Client: What is the target, and where does the binder sit?

Consultant: It is an Hpt domain-containing protein from Chitinophagaceae. The site is mostly helical, with methionines, leucines, isoleucines and a tyrosine among charged residues. Every structure here is computed, and every binding outcome is inferred from those models rather than measured.

Client: The target sequence is: MKNLNTHTPPFIVAPARELYDLSMLEEMDDAEYLHEMLAILLREAPKDLKEMKEALLVGNIDLVCQKAHKLKSSAGIIQAEKLVTIVDDIEVMGKNGATFNQLLCFIDNAALEYSCIEKALKIHLPELK

The starting design, a 69-residue minibinder, is: SNPNPYIALLRQLRRVILRIIVIIFILIMLEDDDEETEEEREERRELMDELEDKLEEMREIIGELEELQ

The two are predicted to dock like this:
């Protein structure tokens, strides 16, 4: 029952659980190890996103799909379902001959969704920097 | 609580499997480029050693579960 402003959506940051879900990984009962895994993810995912976009810009669609597949694994482990869907769509679109503009749009959306995930993780788990 | 030995072993097995899954995903995340520093190579080697240790632990827990059958 939310009334959205037609000019600007409400400034609402999605709750952390809608962006990712760590509850299953927390069953390891090793918070320090979980934080190390998350630190690696925060270091490597931006590189993969950058490489995926660079691959598109030079027309290397196979590499776009490879990076999308890798990102799908990274997003999957933290149950970032929206990011999983976006990068899965990139992989499928790349295999089915989508246009440059279609792929670029989805790659930019993946980067934006990742940015939201990164911000939420750093707020919730400040030891991640 | 007083979990019986079978349930305790299943919980332990679940934690070990989760650790194995996380190690595998770290290795995938680090699967990066052709040029790897010596430090990065050692990090990968240490993760592979840890993975082998956890796989052995998993096999031991499964053996203990079989003995309780």
């Amino acid at each position: 029952m939310k009334n959205l402003n037609t000019h600007t959506p409400p400034f609402i940051v999605a709750p952390a659980r809608e962006l990712y879900d760590l509850s299953m990984l927390e069953e390891m009962d090793d918070a320090e190890y979980l934080h190390e895994m998350l630190a690696i993810l925060l270091r490597e995912a931006p590189k993969d996103l950058k490489e995926m976009k660079e691959a598109l810009l030079v027309g290397n669609i196979d590499l776009v799909c490879q990076k999308a597949h890798k990102l799908k694994s990274s997003a999957g482990i933290i149950q970032a379902e929206k990011l999983v869907t976006i990068v899965d769509d990139i992989e499928v679109m790349g295999k089915n001959g989508a246009t440059f503009n279609q792929l670029l749009c989805f790659i930019d959306n993946a980067a934006l969704e990742y940015s939201c995930i990164e911000k939420a993780l750093k707020i919730h788990l400040p030891e991640l920097k | 609580s007083n979990p019986n030995p079978y349930i305790a072993l299943l919980r332990q097995l679940r934690r070990v499997i989760l650790r194995i899954i996380v190690i595998i995903f770290i290795l995938i995340m680090l699967e990066d480029d052709d040029e790897e520093t010596e430090e990065e190579r050692e990090e990968r080697r240490e993760l592979m050693d840890e993975l082998e240790d956890k796989l052995e632990e998993m096999r031991e827990i499964i053996g203990e579960l079989e003995e309780l059958q």

The first trial is Arg15Gln, in the binder's first helix, where the arginine rests against target Met28. What happens?

Consultant: Predicted binding is unchanged. Gln15 keeps that contact and hydrogen-bonds to the backbone of target Glu27 and Asp29, while binder Arg19 loses touch with Met28, so the effects may cancel. Only improvements are carried forward, and the start remains the best design so far.

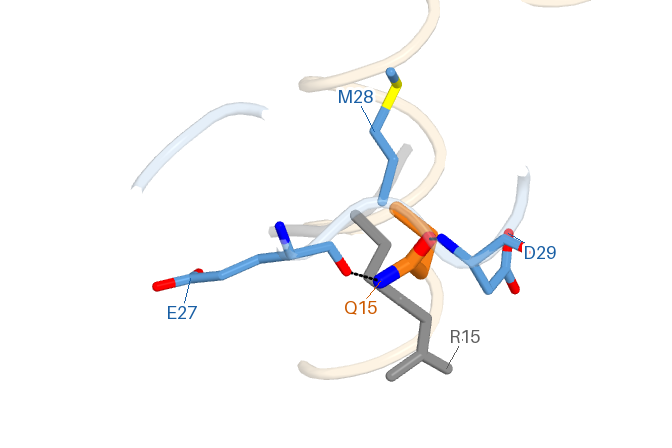
Arg15Gln beside target Glu27, Met28 and Asp29, with the old side chain gray, the new one orange and target residues blue. These views use one predicted model apiece and draw its polar contacts as dashes; the text follows the consensus of the predictions, so the two can differ.

Client: What about Leu18Lys with Arg19Leu? Leu18 touches target Met24, Glu27 and Met28; Arg19 touches target Met28 and Tyr33 and forms a salt bridge with Asp30.

Consultant: The predicted loss is large, with no reliable placement of the binder. Losing nonpolar packing and a salt bridge together may be responsible, but neither substitution is isolated.

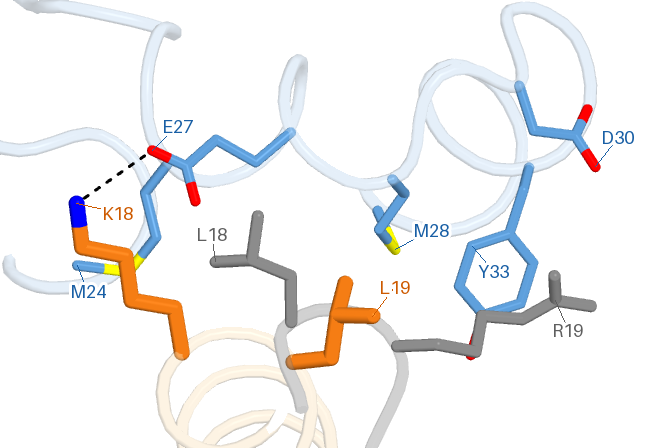
Leu18Lys and Arg19Leu with target Met24, Glu27, Met28, Asp30 and Tyr33.

Client: And Leu18Met with Met29Lys? Further along the same helix, Met29 lies against target Met37, Ile40 and Leu41, and its backbone hydrogen-bonds to Lys70.

Consultant: Predicted binding is sharply reduced, and the pose is uncertain. A charge on that hydrophobic patch is a plausible cause, though Leu18Met may contribute.

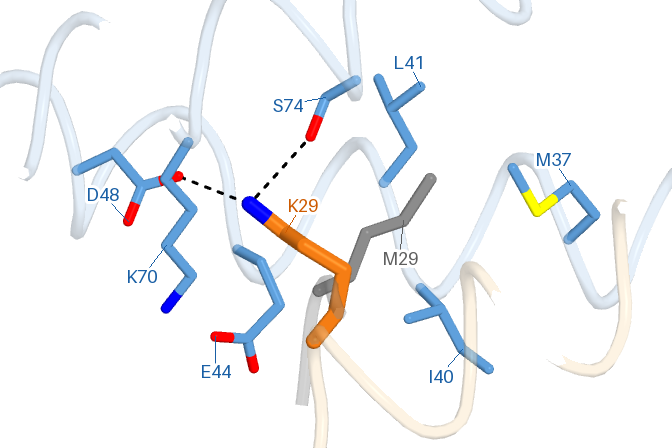
Met29Lys amid target Met37, Ile40, Leu41 and Lys70.

Client: What does Met29Arg do alone, at that same patch?

Consultant: It brings a large predicted loss, leaving no dependable pose. This time position 29 is responsible, probably because a charged group is costly to bury among nonpolar side chains.

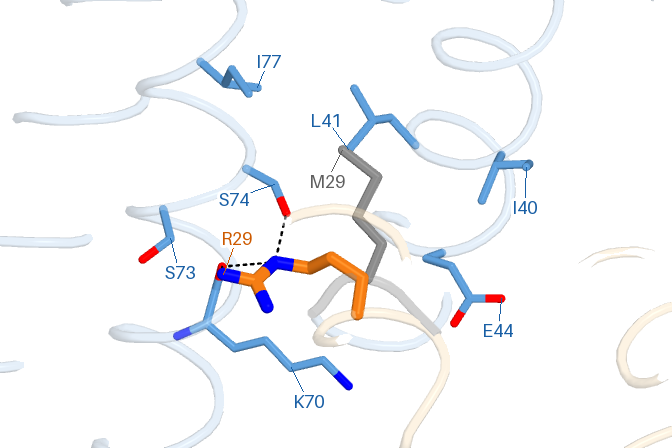
Met29Arg near target Ile40, Leu41, Glu44 and Lys70.

Client: How about Leu18Asp, replacing the leucine against target Met24, Glu27 and Met28?

Consultant: Predicted binding stays about level. The binder shifts, and Asp18 meets target Met28 and Tyr33. Binder Arg14 loses its salt bridge to target Glu27, while binder Arg19 gains one to target Glu36. Such rearrangement may compensate for the missing leucine.

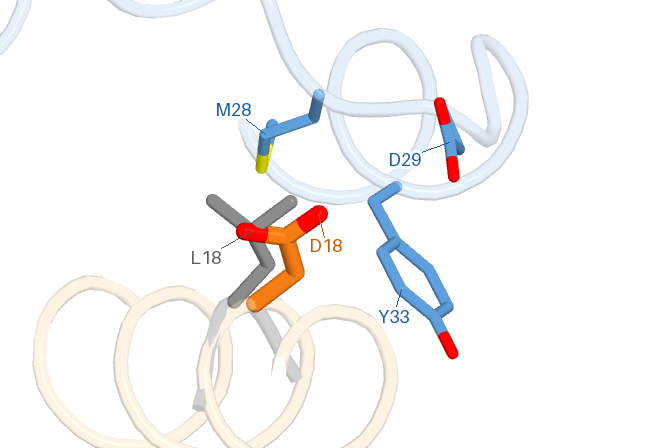
Leu18Asp with target Met28, Asp29 and Tyr33, the old binder laid onto the new pose.

Client: Next is Arg15Asn with Ile21Leu. Arg15 contacts target Met28, while Ile21, also in the first helix, grazes target Ile77.

Consultant: Together they give a predicted loss. Asn15 hydrogen-bonds to the Met28 backbone, but Leu21 makes no consistent contact. Binder Ile26 and Met29 also lose target Tyr33 and Met37, respectively, so looser packing may outweigh the new bond.

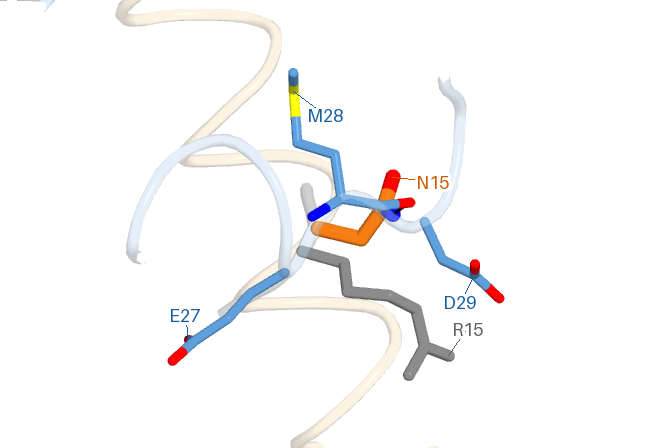
Arg15Asn beside target Glu27, Met28 and Asp29.

Client: And Ile23Phe, where the first helix just brushes target Tyr33?

Consultant: Predicted binding is reduced. Phe23 makes a backbone hydrogen bond to Tyr33, but its ring finds no steady packing. The contacts do not explain the loss.

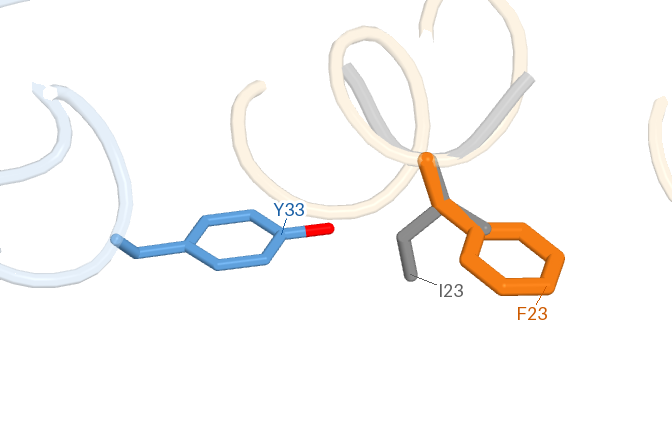
Ile23Phe next to target Tyr33.

Client: What of Leu18Phe with Glu50Phe? Leu18 sits by target Met28 and its neighbors; Glu50, in the second helix, touches and hydrogen-bonds to target Tyr33.

Consultant: A large predicted loss follows, without a trustworthy pose. Phenylalanine cannot make the glutamate's hydrogen bond, and either ring might crowd the interface.

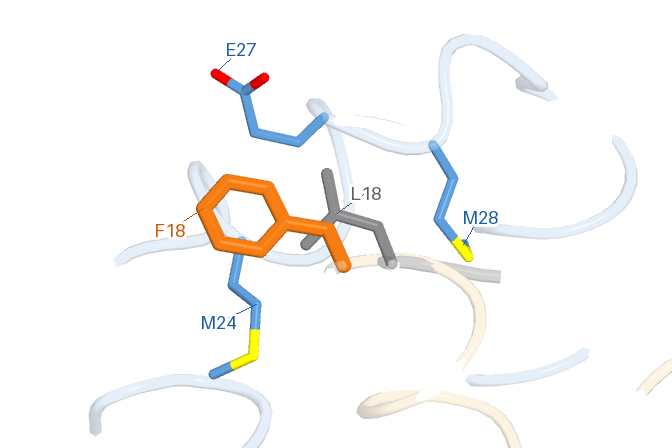
Leu18Phe with target Met24, Glu27 and Met28.

Client: Then comes Ile26Met with Asp32Gly. Ile26 contacts target Tyr33, Met37 and Ile40; Asp32, in the binder's loop, lies near target Glu51.

Consultant: Predicted binding is improved, making this the best design so far, and both substitutions carry forward. Met26 lies against target Glu36, Met37 and Ile40, while Gly32 has no stable contact. Binder Ile23 now settles against target Tyr33, and binder Met29 reaches target Ser74. Flexible methionine may fit better, and removing an acid may ease repulsion, although binder Asp34 now approaches Glu51. Neither substitution can take sole credit.

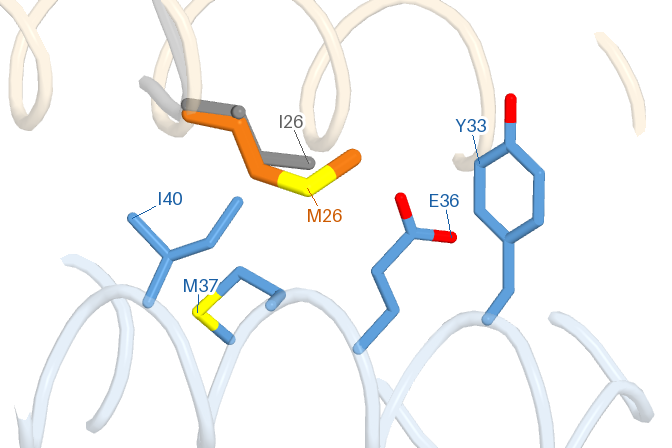
Ile26Met against target Tyr33, Glu36, Met37 and Ile40.

Client: On that design, what does Met29Tyr do? The methionine touches target Met37, Ile40, Leu41 and Ser74.

Consultant: Predicted binding falls steeply, and no convincing pose emerges. Tyrosine is uncharged, so this spot may reject rigid bulk or a polar tip as well as charge.

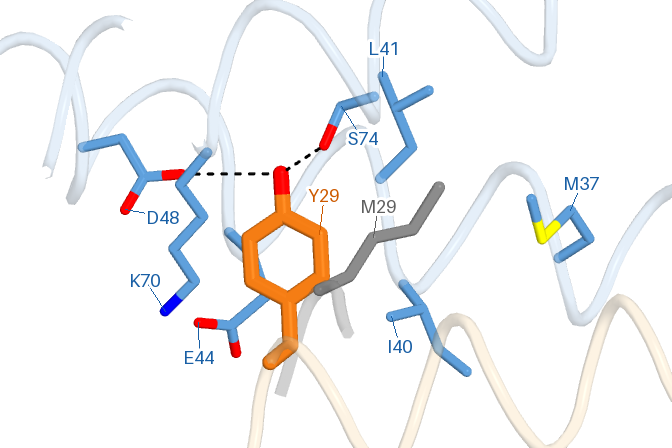
Met29Tyr amid target Met37, Ile40, Leu41 and Ser74.

Client: And Asp33Pro? This loop aspartate forms a salt bridge with target Lys67 but sits near target Glu51.

Consultant: There is no clear predicted change, so Asp33 stays. Proline rests against Lys67, and giving up both an attraction and a repulsion may roughly balance.

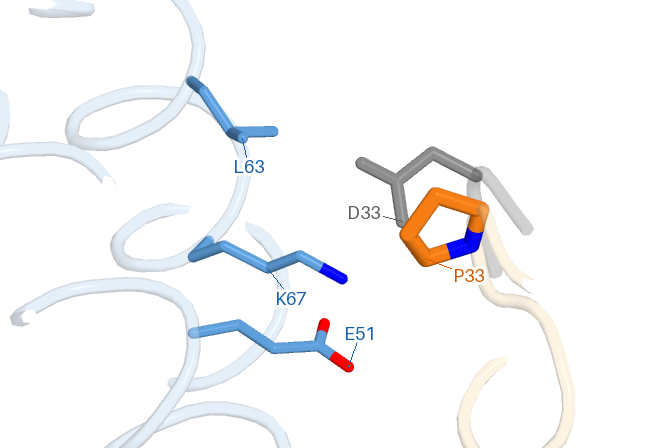
Asp33Pro near target Glu51, Leu63 and Lys67.

Client: What about Glu31Tyr, where the loop backbone hydrogen-bonds to target Lys70?

Consultant: That is a predicted loss. The backbone bond survives, but binder Asp33 loses its salt bridge to target Lys67, suggesting that the substitution disturbs the loop.

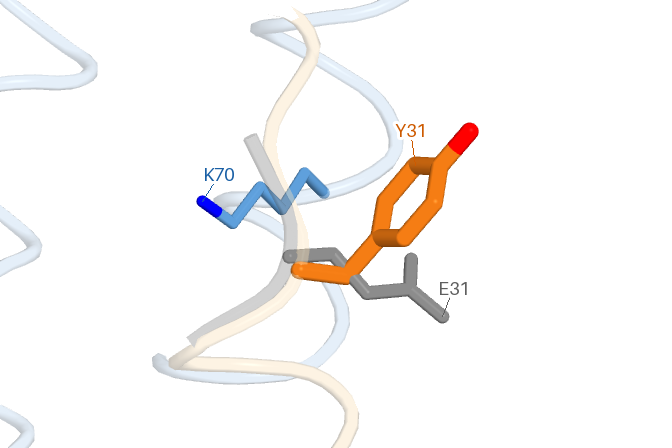
Glu31Tyr beside target Lys70.

Client: How does Arg14Lys with Met26Trp fare? Arg14 pairs with target Glu27, and Met26 touches target Glu36, Met37 and Ile40.

Consultant: Predicted binding is greatly reduced, and the binder cannot be placed reliably. Tryptophan may be too bulky here, though a cost from Lys14 cannot be excluded.

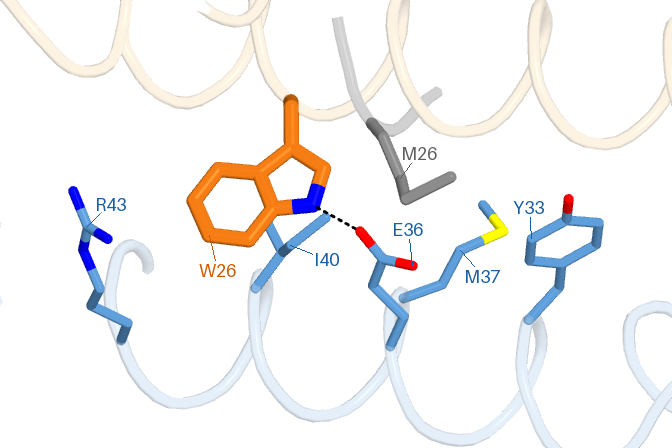
Met26Trp with target Tyr33, Glu36, Met37, Ile40 and Arg43.

Client: And Ile21Leu with Glu43Val? Ile21 skims target Ile77, and Glu43, in the second helix, forms a salt bridge with target Arg43.

Consultant: The pair produces a predicted loss. Leu21 now leans on Ile77, but Val43 has no lasting contact, and binder Met26 loses target Glu36. The missing bridge may matter, yet both trials containing Ile21Leu fare worse, so it is also suspect.

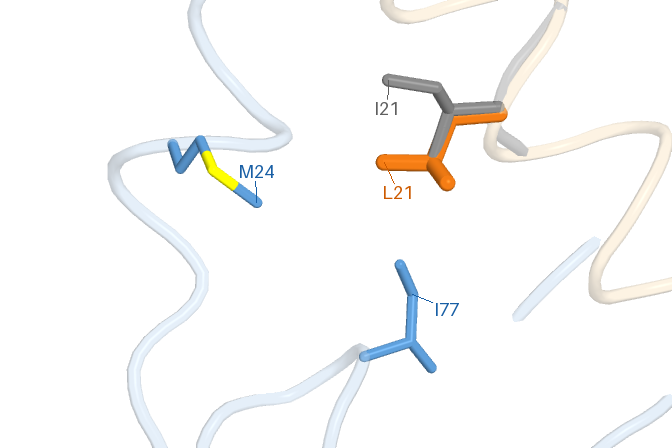
Ile21Leu near target Met24 and Ile77.

Client: What about Arg19Lys? The arginine lies against target Met28, Asp30 and Tyr33, with a salt bridge to Asp30.

Consultant: It yields a predicted gain and joins the best design so far. Lys19 keeps all those contacts, and binder Lys54 now meets Tyr33. The slimmer positive side chain may leave more room around that ring.

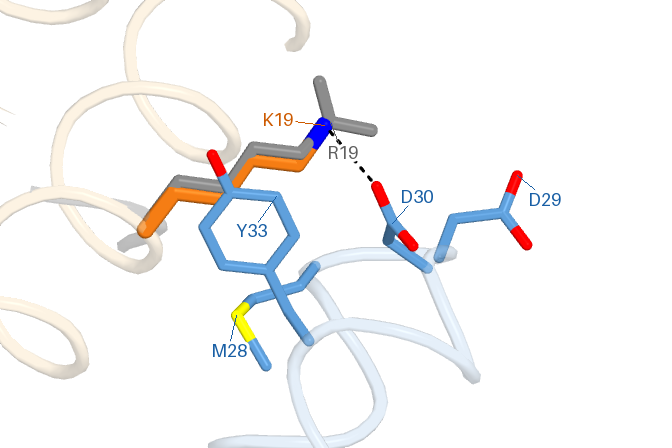
Arg19Lys with target Met28, Asp29, Asp30 and Tyr33.

Client: And Arg15Gln with Asp34Ser? Arg15 touches target Met28, while Asp34, in the loop, is near the like-charged target Glu51.

Consultant: Predicted binding is essentially unchanged, so neither is kept. Gln15 still touches Met28, and Ser34 has no regular partner, suggesting that this repulsion costs little.

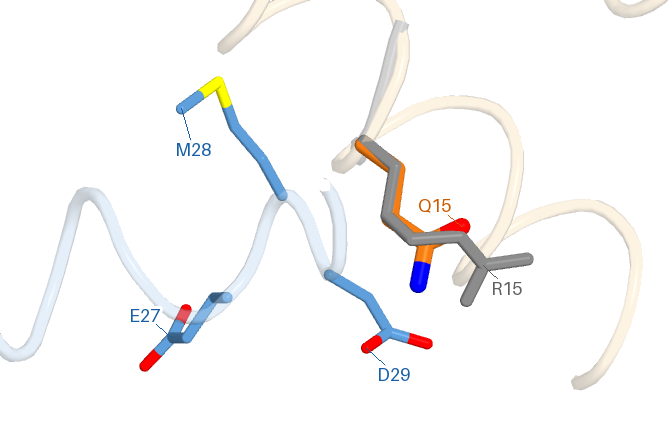
Arg15Gln beside target Glu27, Met28 and Asp29.

Client: Which design is best overall?

Consultant: The one carrying Arg19Lys, Ile26Met and Asp32Gly, a large predicted gain over the start with a confidently modelled interface. Its sequence is: SNPNPYIALLRQLRRVILKIIVIIFMLIMLEGDDEETEEEREERRELMDELEDKLEEMREIIGELEELQ

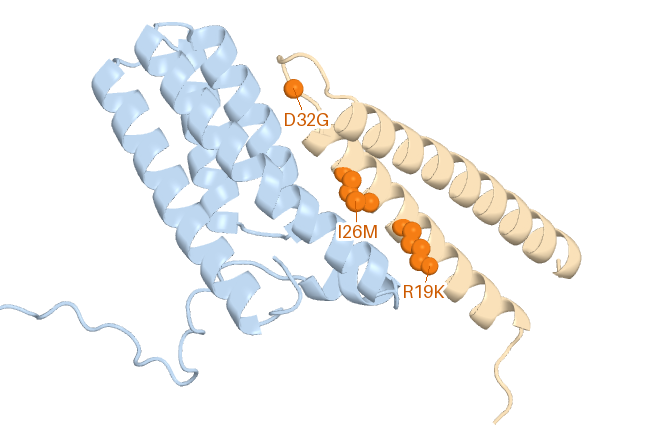
The final complex, with the target pale blue, the binder pale orange and side chains that differ from the start as orange spheres.

Client: So what does this target want from a binder?

Consultant: The predictions favor a nonpolar helix face, with binder Val22, Phe25, Met26, Met29 and Leu30 covering target Met28, Met37, Ile40, Leu41 and Ile77. Methionine is preferred at binder position 29, and at 26 when paired with Gly32. Around that core, they favor lysine at 19 opposite target Asp30, and the best model retains binder Arg14, Asp33 and Glu43 opposite target Glu27, Lys67 and Arg43, plus binder Glu50 at target Tyr33.

In the binder, position 15 tolerates glutamine and 18 tolerates aspartate. The predictions argue against charged residues at 29 and against the aromatics tried at 23, 29 and 31. Rings at 18, 26 and 50 also look risky, though that evidence comes only from paired substitutions.